The target is a bacterial HMA domain-containing protein: MPRPPAFGGMRLQPGSRSKRPSPRSATRLRNRYMEKKIVKIPAIGGHYSLIEMRDELSLLEGVKDVKVDITTKQARFIWETPATWEKIKERISAIGYPPQE

The starting design is a 91-residue helical minibinder: NLLKKLKKYAKEERRARKRIKAYEEVMKNTDGGPEFIAEMISEMAFLIKRSKLSGKEKAELEKLIEEAKKEKDPNKIFEIIEKIRLAIKLA

Predicted structure:
């Protein structure tokens, strides 16, 4: 299953002024809770590393986005249930991208 | 165990085609197309060096690196990159 290539739009600052009008919005989507983690992965060499991690994590249900900054070697992962950080960490470590924590 | 090997090759070919489309999408969505390609080529050269392949096999893949550096069509470059990846992975 291909994942949406969201990395191009998510590097910008979020538009926090209009993100959610909390007093008037009654729509809560409890099933749409997503978790995020930013970690350093020293083994990142460039965009091939991003594609490699995206391809591996496409096998894991619940992973929604992976982005990298090749200069800082930071990677950002966004996921929801049933994916967990431990499963993501295990998978990327197995293919040679262990995160520093 | 030929059937198992044939299934593995078919799976890897489908993954290679999917990955080439992903390379295209990342390149299209960045202003750094030539930088993106140069970085991928450099990454593949590094992976060849660290692979468990023989010196002869490494030399053959390094010729593909030089071919990729001369190639102007990004899709042909991505095909070379995937050949190198598969050679390393199936060794």
């Amino acid at each position: 299953m291909p994942r949406p290539p969201a990395f191009g739009g998510m590097r910008l600052q979020p538009g926090s002024r209009s993100k959610r009008p909390s007093p008037r919005s009654a729509t809560r989507l409890r099933n749409r809770y997503m978790e995020k983690k930013i970690v350093k992965i020293p083994a990142i060499g460039g965009h091939y590393s991003l594609i490699e991690m995206r391809d591996e994590l496409s096998l894991l249900e619940g992973v929604k986005d992976v982005k990298v900054d090749i200069t800082t070697k930071q990677a950002r992962f966004i996921w929801e249930t049933p994916a967990t950080w431990e499963k993501i960490k295990e998978r990327i470590s197995a293919i040679g991208y262990p995160p520093q924590e | 165990n030929l059937l198992k090997k044939l299934k593995k090759y078919a799976k890897e070919e489908r993954r290679a085609r999917k990955r080439i489309k992903a390379y295209e999408e990342v390149m299209k969505n960045t202003d750094g197309g030539p930088e993106f390609i140069a970085e991928m080529i450099s990454e593949m050269a590094f992976l060849i060096k660290r692979s468990k392949l023989s010196g002869k096999e490494k030399a053959e893949l390094e010729k593909l690196i030089e071919e990729a550096k001369k190639e102007k069509d990004p899709n042909k470059i991505f095909e070379i990159i995937e050949k190198i990846r598969l050679a390393i992975k199936l060794a």

The site runs from a loop at target G45 and G46 into a helix carrying H47, Y48, S49, the hydrophobic I51 and the acidic E52 and D55. Binder helix 1 meets the acids with R15 and R19, helix 2 hydrogen-bonds around the loop through E39 and E43, and both join helix 4 in surrounding target Y48. All structures here are computed, and outcomes reflect predicted interface scores, not measured affinities. Residues below belong to the binder unless assigned to the target.

What does K18R + I81L do to the starting design? It gives a better predicted binder, which becomes the best design so far. K18 hydrogen-bonds to target S58, whereas R18 forms a salt bridge with target D55 and lies against target L59, plausibly helped by arginine's reach. In helix 4, L81 has less contact with target Y48 than I81 does, and L47 loses its contact, but F78 and E82 now engage that tyrosine. Neither substitution can be credited alone.

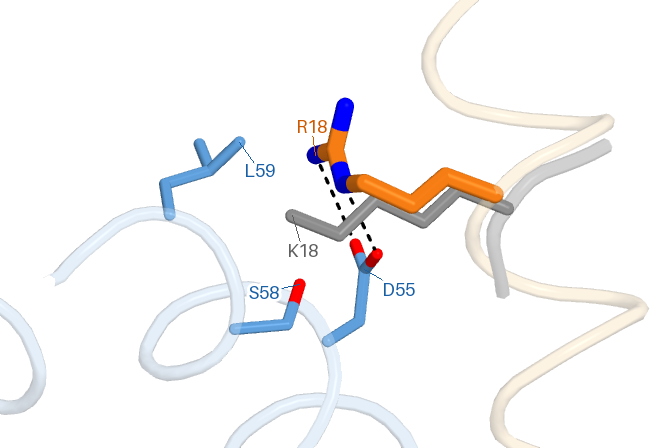
K18R near target D55, S58 and L59, with the old binder overlaid on the new pose, the old side chain gray, the new one orange and target residues blue. In every panel, a dashed line is a polar contact in that particular model; only those that persist from model to model count as bonds in the text.

How does R18E + E43D + M44F compare? It is a far poorer predicted binder, with no reliable placement on the target. E18 would put like charges together at target D55. The shorter D43 may miss the hydrogen bonds that E43 makes to the backbone of target G46, Y48 and S49, while F44 may crowd the tyrosine that M44 touches.

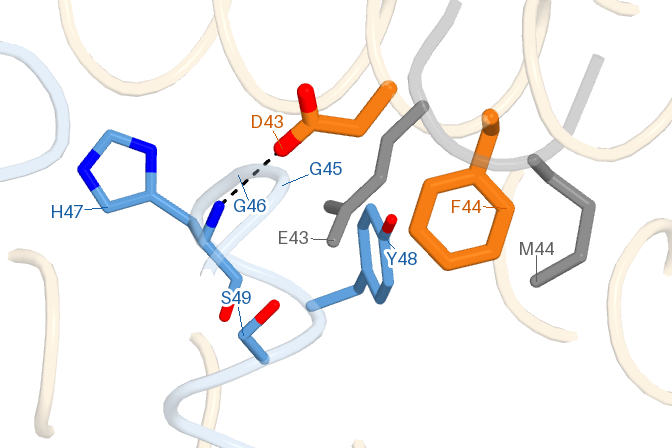
E43D + M44F beside target G45 through S49.

What about R19D + F36W? The predicted effect is strongly negative, and the binding geometry is uncertain. R19 hydrogen-bonds to target Y48 and pairs with target D55, so a short, acidic replacement probably suits this spot badly. W36 also adds bulk where F36 rests against target H47.

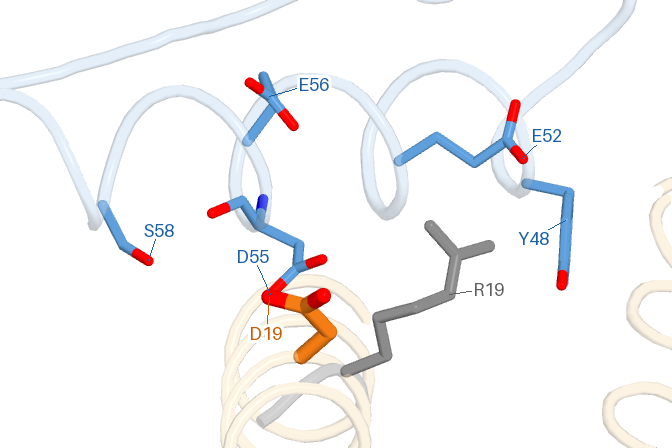
R19D overlaid on the earlier pose, near target Y48, E52 and D55.

How does A22H + E39K fare? It is far inferior by the score and yields no dependable pose. A22 sits against target D55, where a histidine ring may not fit. E39 hydrogen-bonds to both the backbone and side chain of target H47, and lysine cannot accept hydrogen bonds as a carboxylate does.

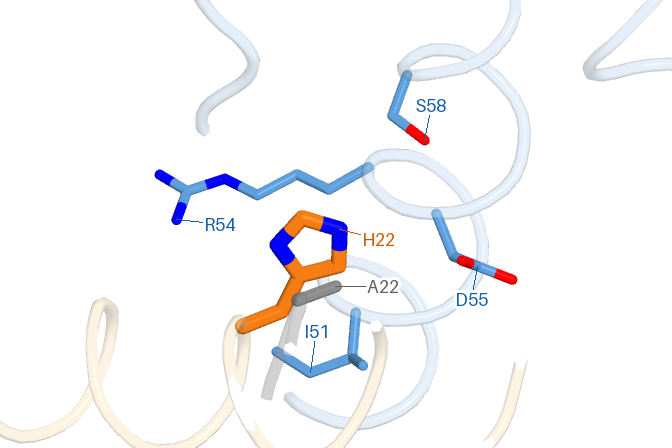
A22H among target I51, R54, D55 and S58.

What follows from R18Q + M40I + R85E? The modelled interaction gets much weaker. No pose can be trusted, but the variant removes the positive partners of target D55 and E52, placing an acid by the latter. It also swaps flexible M40, which touches target H47 and Y48, for a stiffer, branched residue.

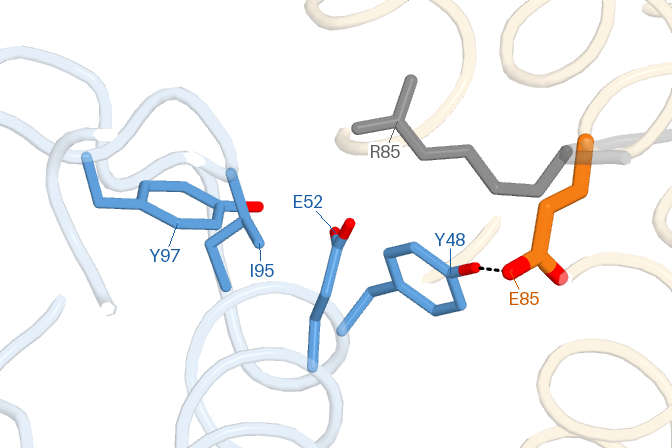
R85E with target Y48, E52, I95 and Y97.

Does R17E + R18K + M44T help or hurt? The predicted effect is strongly negative, leaving the complex poorly defined. R17 has no stable target contact, though an acid there makes helix 1 less positive near an acidic surface. K18 restores the starting residue, and T44 may be too short to reach target Y48 as M44 does.

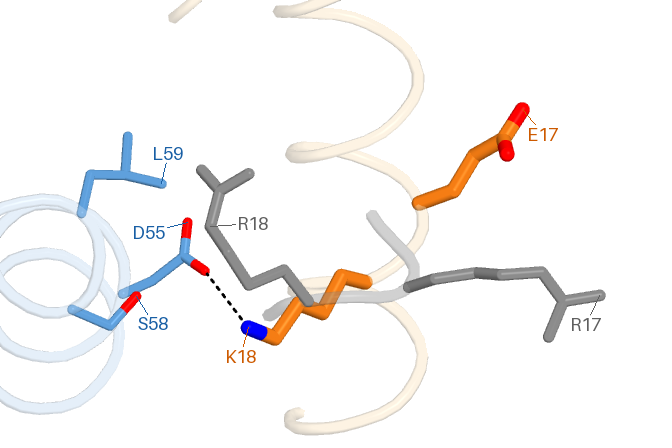
R17E + R18K near target D55, S58 and L59.

What happens with R19D + A22K + R85M? This is a much poorer predicted binder, with no clear docking position. It removes the salt bridges from R19 to target D55 and from R85 to target E52. K22 supplies a positive charge nearby, but may be too large for the space alanine occupies.

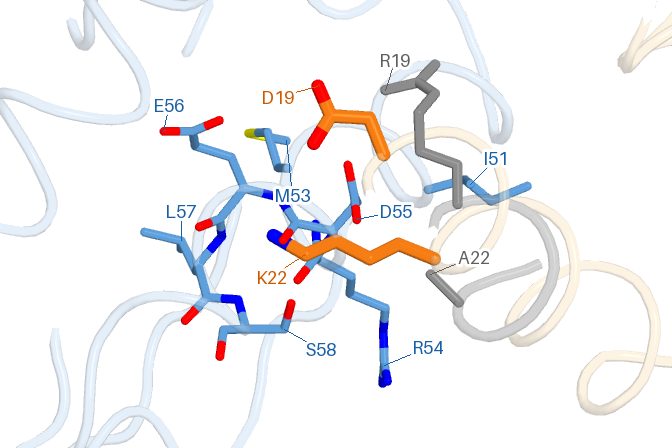
R19D + A22K overlaid on the earlier pose, near target I51, R54 and D55.

And R19Q + E39P? The variant is far inferior by the score, and its contacts cannot be read reliably. Glutamine lacks the charge that R19 offers target D55. Proline cannot reproduce the side-chain hydrogen bonds from E39 to target H47, and it may distort helix 2.

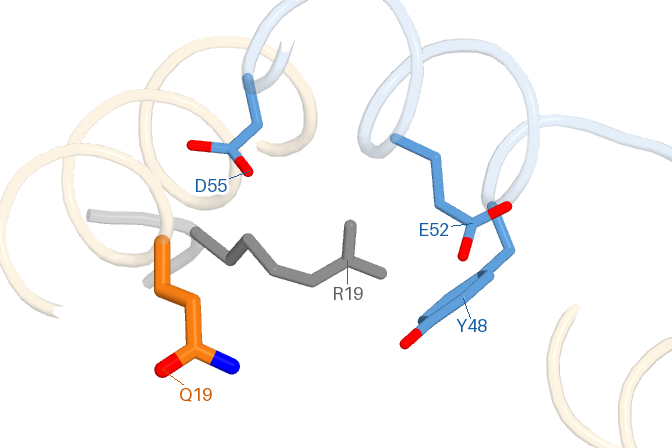
R19Q overlaid on the earlier pose, beside target Y48, E52 and D55.

Where does Y9R + R18K + P34E land? It is a poorer predicted binder, with an uncertain pose. Neither Y9 nor P34 touches the target consistently, so suspicion falls on losing the fit of R18 against target D55 and L59. Indirect effects of the other substitutions remain possible.

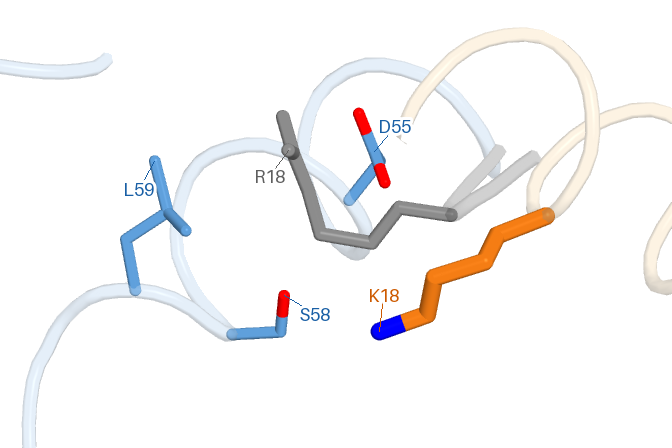
R18K beside target D55, S58 and L59.

What is the effect of R15F + R19T? The modelled interaction gets far weaker, and no convincing arrangement emerges. R15 only grazes target D55, but R19 reaches target Y48, E52 and D55. Threonine is probably too short to span that patch, and the pair also removes two positive charges near the acids.

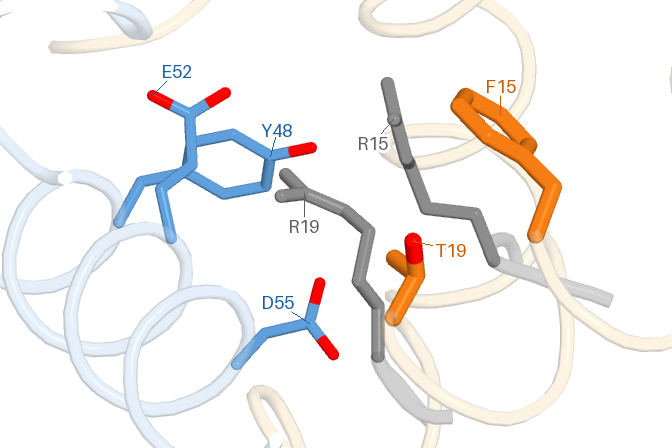
R15F + R19T overlaid on the earlier pose, with target Y48, E52 and D55.

How about E39D + K89R? The predicted effect is positive, and both substitutions join the best design so far. D39 keeps the hydrogen bonds to target H47, though it gives up contact with target G46. In helix 4, R89 retains the salt bridge of K89 to target E52, and also lies against target I95 and hydrogen-bonds to its backbone. That added attachment may explain the gain, although it is not tested alone.

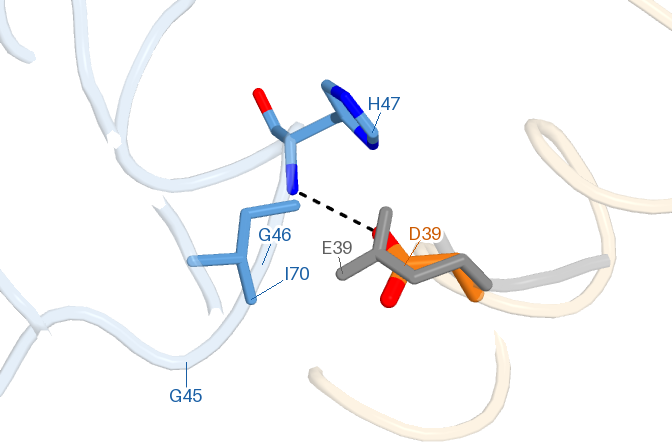
E39D near target G45, G46 and H47.

What does V26N + M40I bring? It is far inferior by the score, with no settled pose. V26 touches target L50, I51 and R54, a largely nonpolar contact that asparagine probably suits poorly. M40I again alters the packing at target H47 and Y48, so either substitution could be responsible.

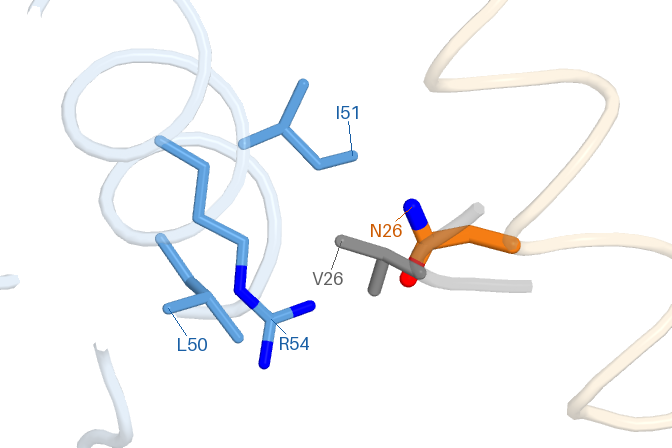
V26N beside target L50, I51 and R54.

How does L81G + R89Y turn out? It makes a much poorer predicted binder whose position is unresolved. Tyrosine cannot keep the salt bridge from R89 to target E52 and may lose the bond to target I95. L81 only brushes target Y48, so any cost of glycine more likely comes from loosening helix 4.

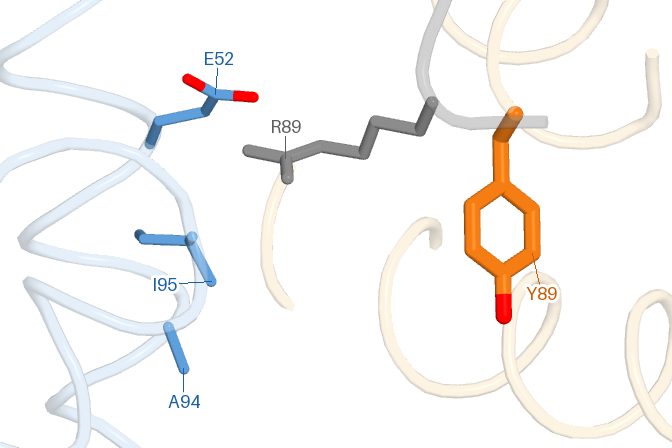
R89Y overlaid on the earlier pose, near target E52, A94 and I95.

What comes of R19M + E43L? The predicted effect is strongly negative, without a trustworthy model of the complex. M19 gives up salt bridges to target E52 and D55 but remains long and flexible. L43 has no polar group to replace the hydrogen bonds from E43 to target G46, Y48 and S49, which could be costly where backbone groups need partners.

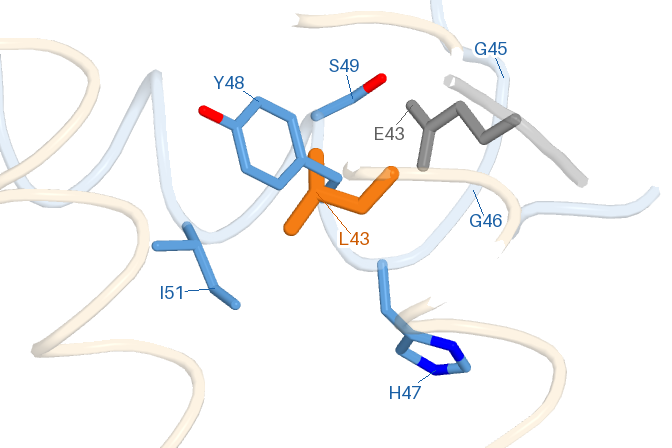
E43L overlaid on the earlier pose, beside target G45 through S49.

What changes with V26A + F78A? The modelled interaction gets weaker. A26 hardly reaches target I51, and A78 loses the contacts of F78 with target Y48 and I51. Y23 picks up a hydrogen bond to target Y48, while R19 loses its own, along with its bridge to target E52. The rearrangement apparently cannot make up for the missing hydrophobic bulk.

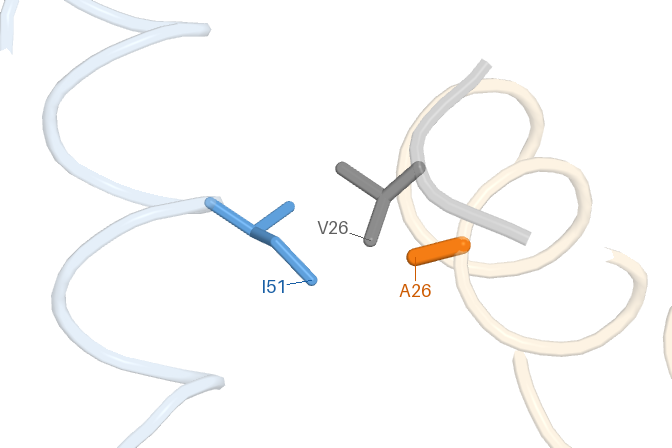
V26A near target I51, with the old binder overlaid on the new pose.

How does R19M + E43T + F78N compare? It is a far poorer predicted binder, and its placement is doubtful. Alongside the loss of charge at position 19, N78 removes an aromatic ring from target Y48 and I51. T43 can form hydrogen bonds, but probably lacks the reach and charge that suit E43 to the target backbone.

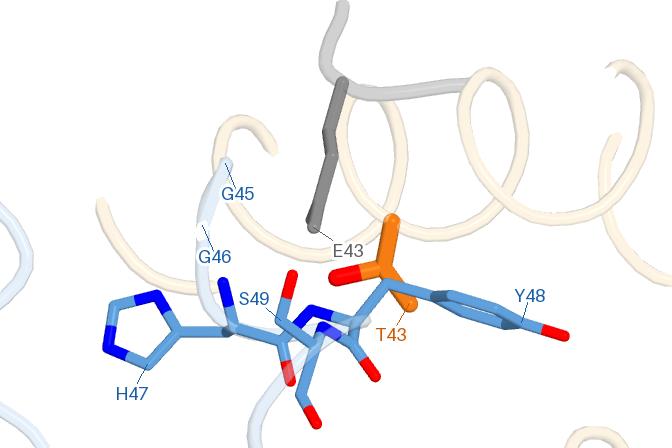
E43T overlaid on the earlier pose, with target G45 through S49.

What about A22V + D39E + M40A? This variant is far inferior by the score, with no reliable pose. E39 is present in earlier best designs, making the other substitutions likelier causes. V22 may crowd target D55, and A40 may leave a gap where methionine meets target H47 and Y48.

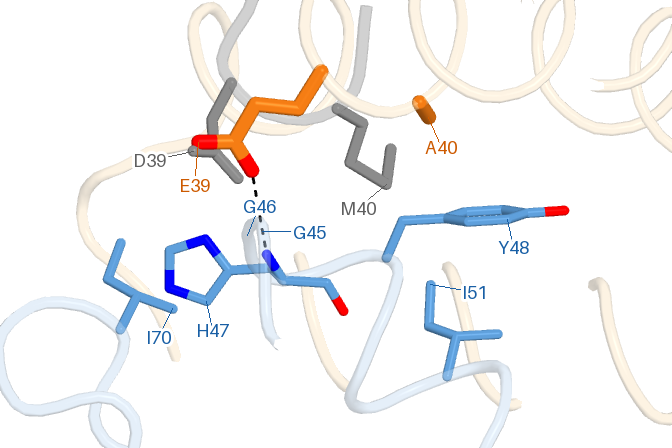
D39E + M40A near target G46, H47, Y48 and I51.

What results from E13K + R19M + V26F? The modelled interaction gets much stronger, making this the best design so far. M19 loses the arginine's hydrogen bond and salt bridges, yet still lies along target Y48, E52 and D55 and adds target I51. F26 keeps target I51 and trades target L50 and R54 for target H47. M40 also reaches that isoleucine as Y23 and F78 leave it. Position 13 has no lasting target contact before or after, so better hydrophobic packing is the likely explanation, though no substitution is isolated. Since M19 is tolerated here, the earlier losses involving it probably owe more to the accompanying substitutions, both times including one at E43.

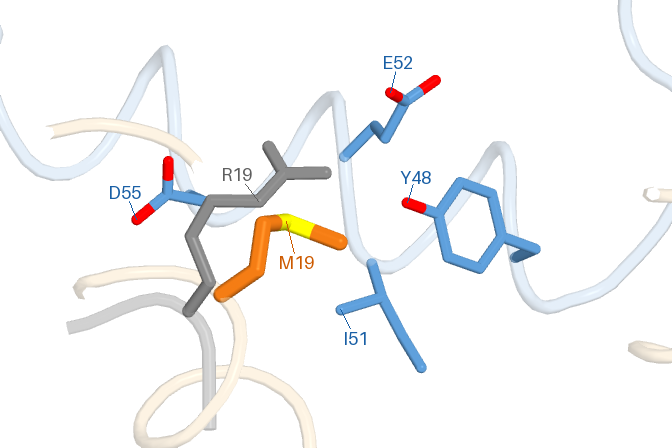
R19M among target Y48, I51, E52 and D55.

What does N29L + E62Y + I65V do? The predicted effect is strongly negative. None of these positions, in helices 1 and 3, holds a target contact in either design. Elsewhere, M40 leaves target H47 and I51 and F78 leaves target Y48, while R15 and Y23 gain contacts. The helices may shift, but the contacts do not clearly explain so large a loss.

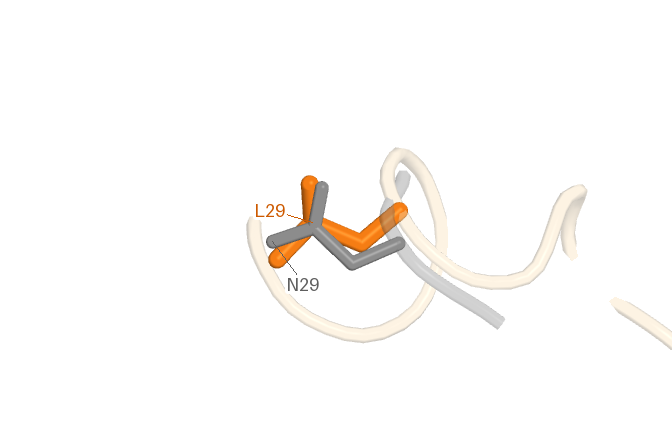
N29L, with no target residue close enough to be drawn.

The best design overall, a far better predicted binder than the start, carries E13K + K18R + R19M + V26F + E39D + I81L + K89R: NLLKKLKKYAKEKRRARRMIKAYEEFMKNTDGGPEFIADMISEMAFLIKRSKLSGKEKAELEKLIEEAKKEKDPNKIFEILEKIRLAIRLA

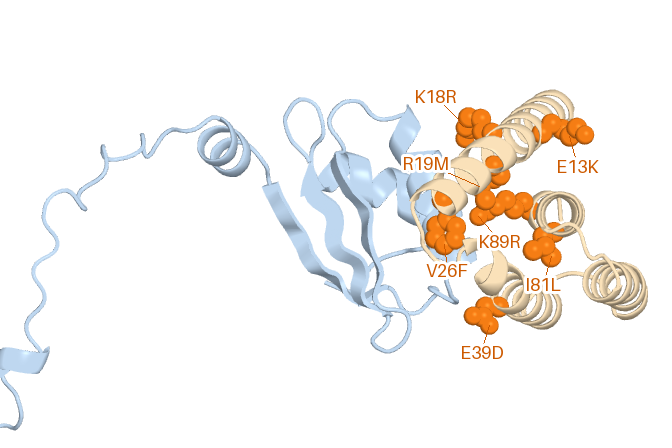
The final complex, with the target pale blue, the binder pale orange and side chains that differ from the start as orange spheres.

The predictions favor a binder that covers target H47, Y48 and I51 with sizeable nonpolar side chains: flexible methionines at 19, 40 and 44, and phenylalanines at 26, 36 and 78. Beside this patch, they favor glutamate at 43, hydrogen-bonded to the target backbone from G46 to S49, while E82 hydrogen-bonds to target Y48. Either acid is tolerated at 39, although D39 has no steady contact in the final model. Around the edge, arginines suit the target's acids: R15 pairs with target E56, R18 with target D55, and R85 and R89 with target E52, with R89 also reaching target I95.

What to avoid is inferred from combined substitutions, so it is less certain for any one position. The predictions disfavor acids at 18, 19 or 85, shorter or nonpolar replacements for E43, added bulk at A22, small or polar residues at 26, 40, 44 and 78, and proline or glycine within the interface helices.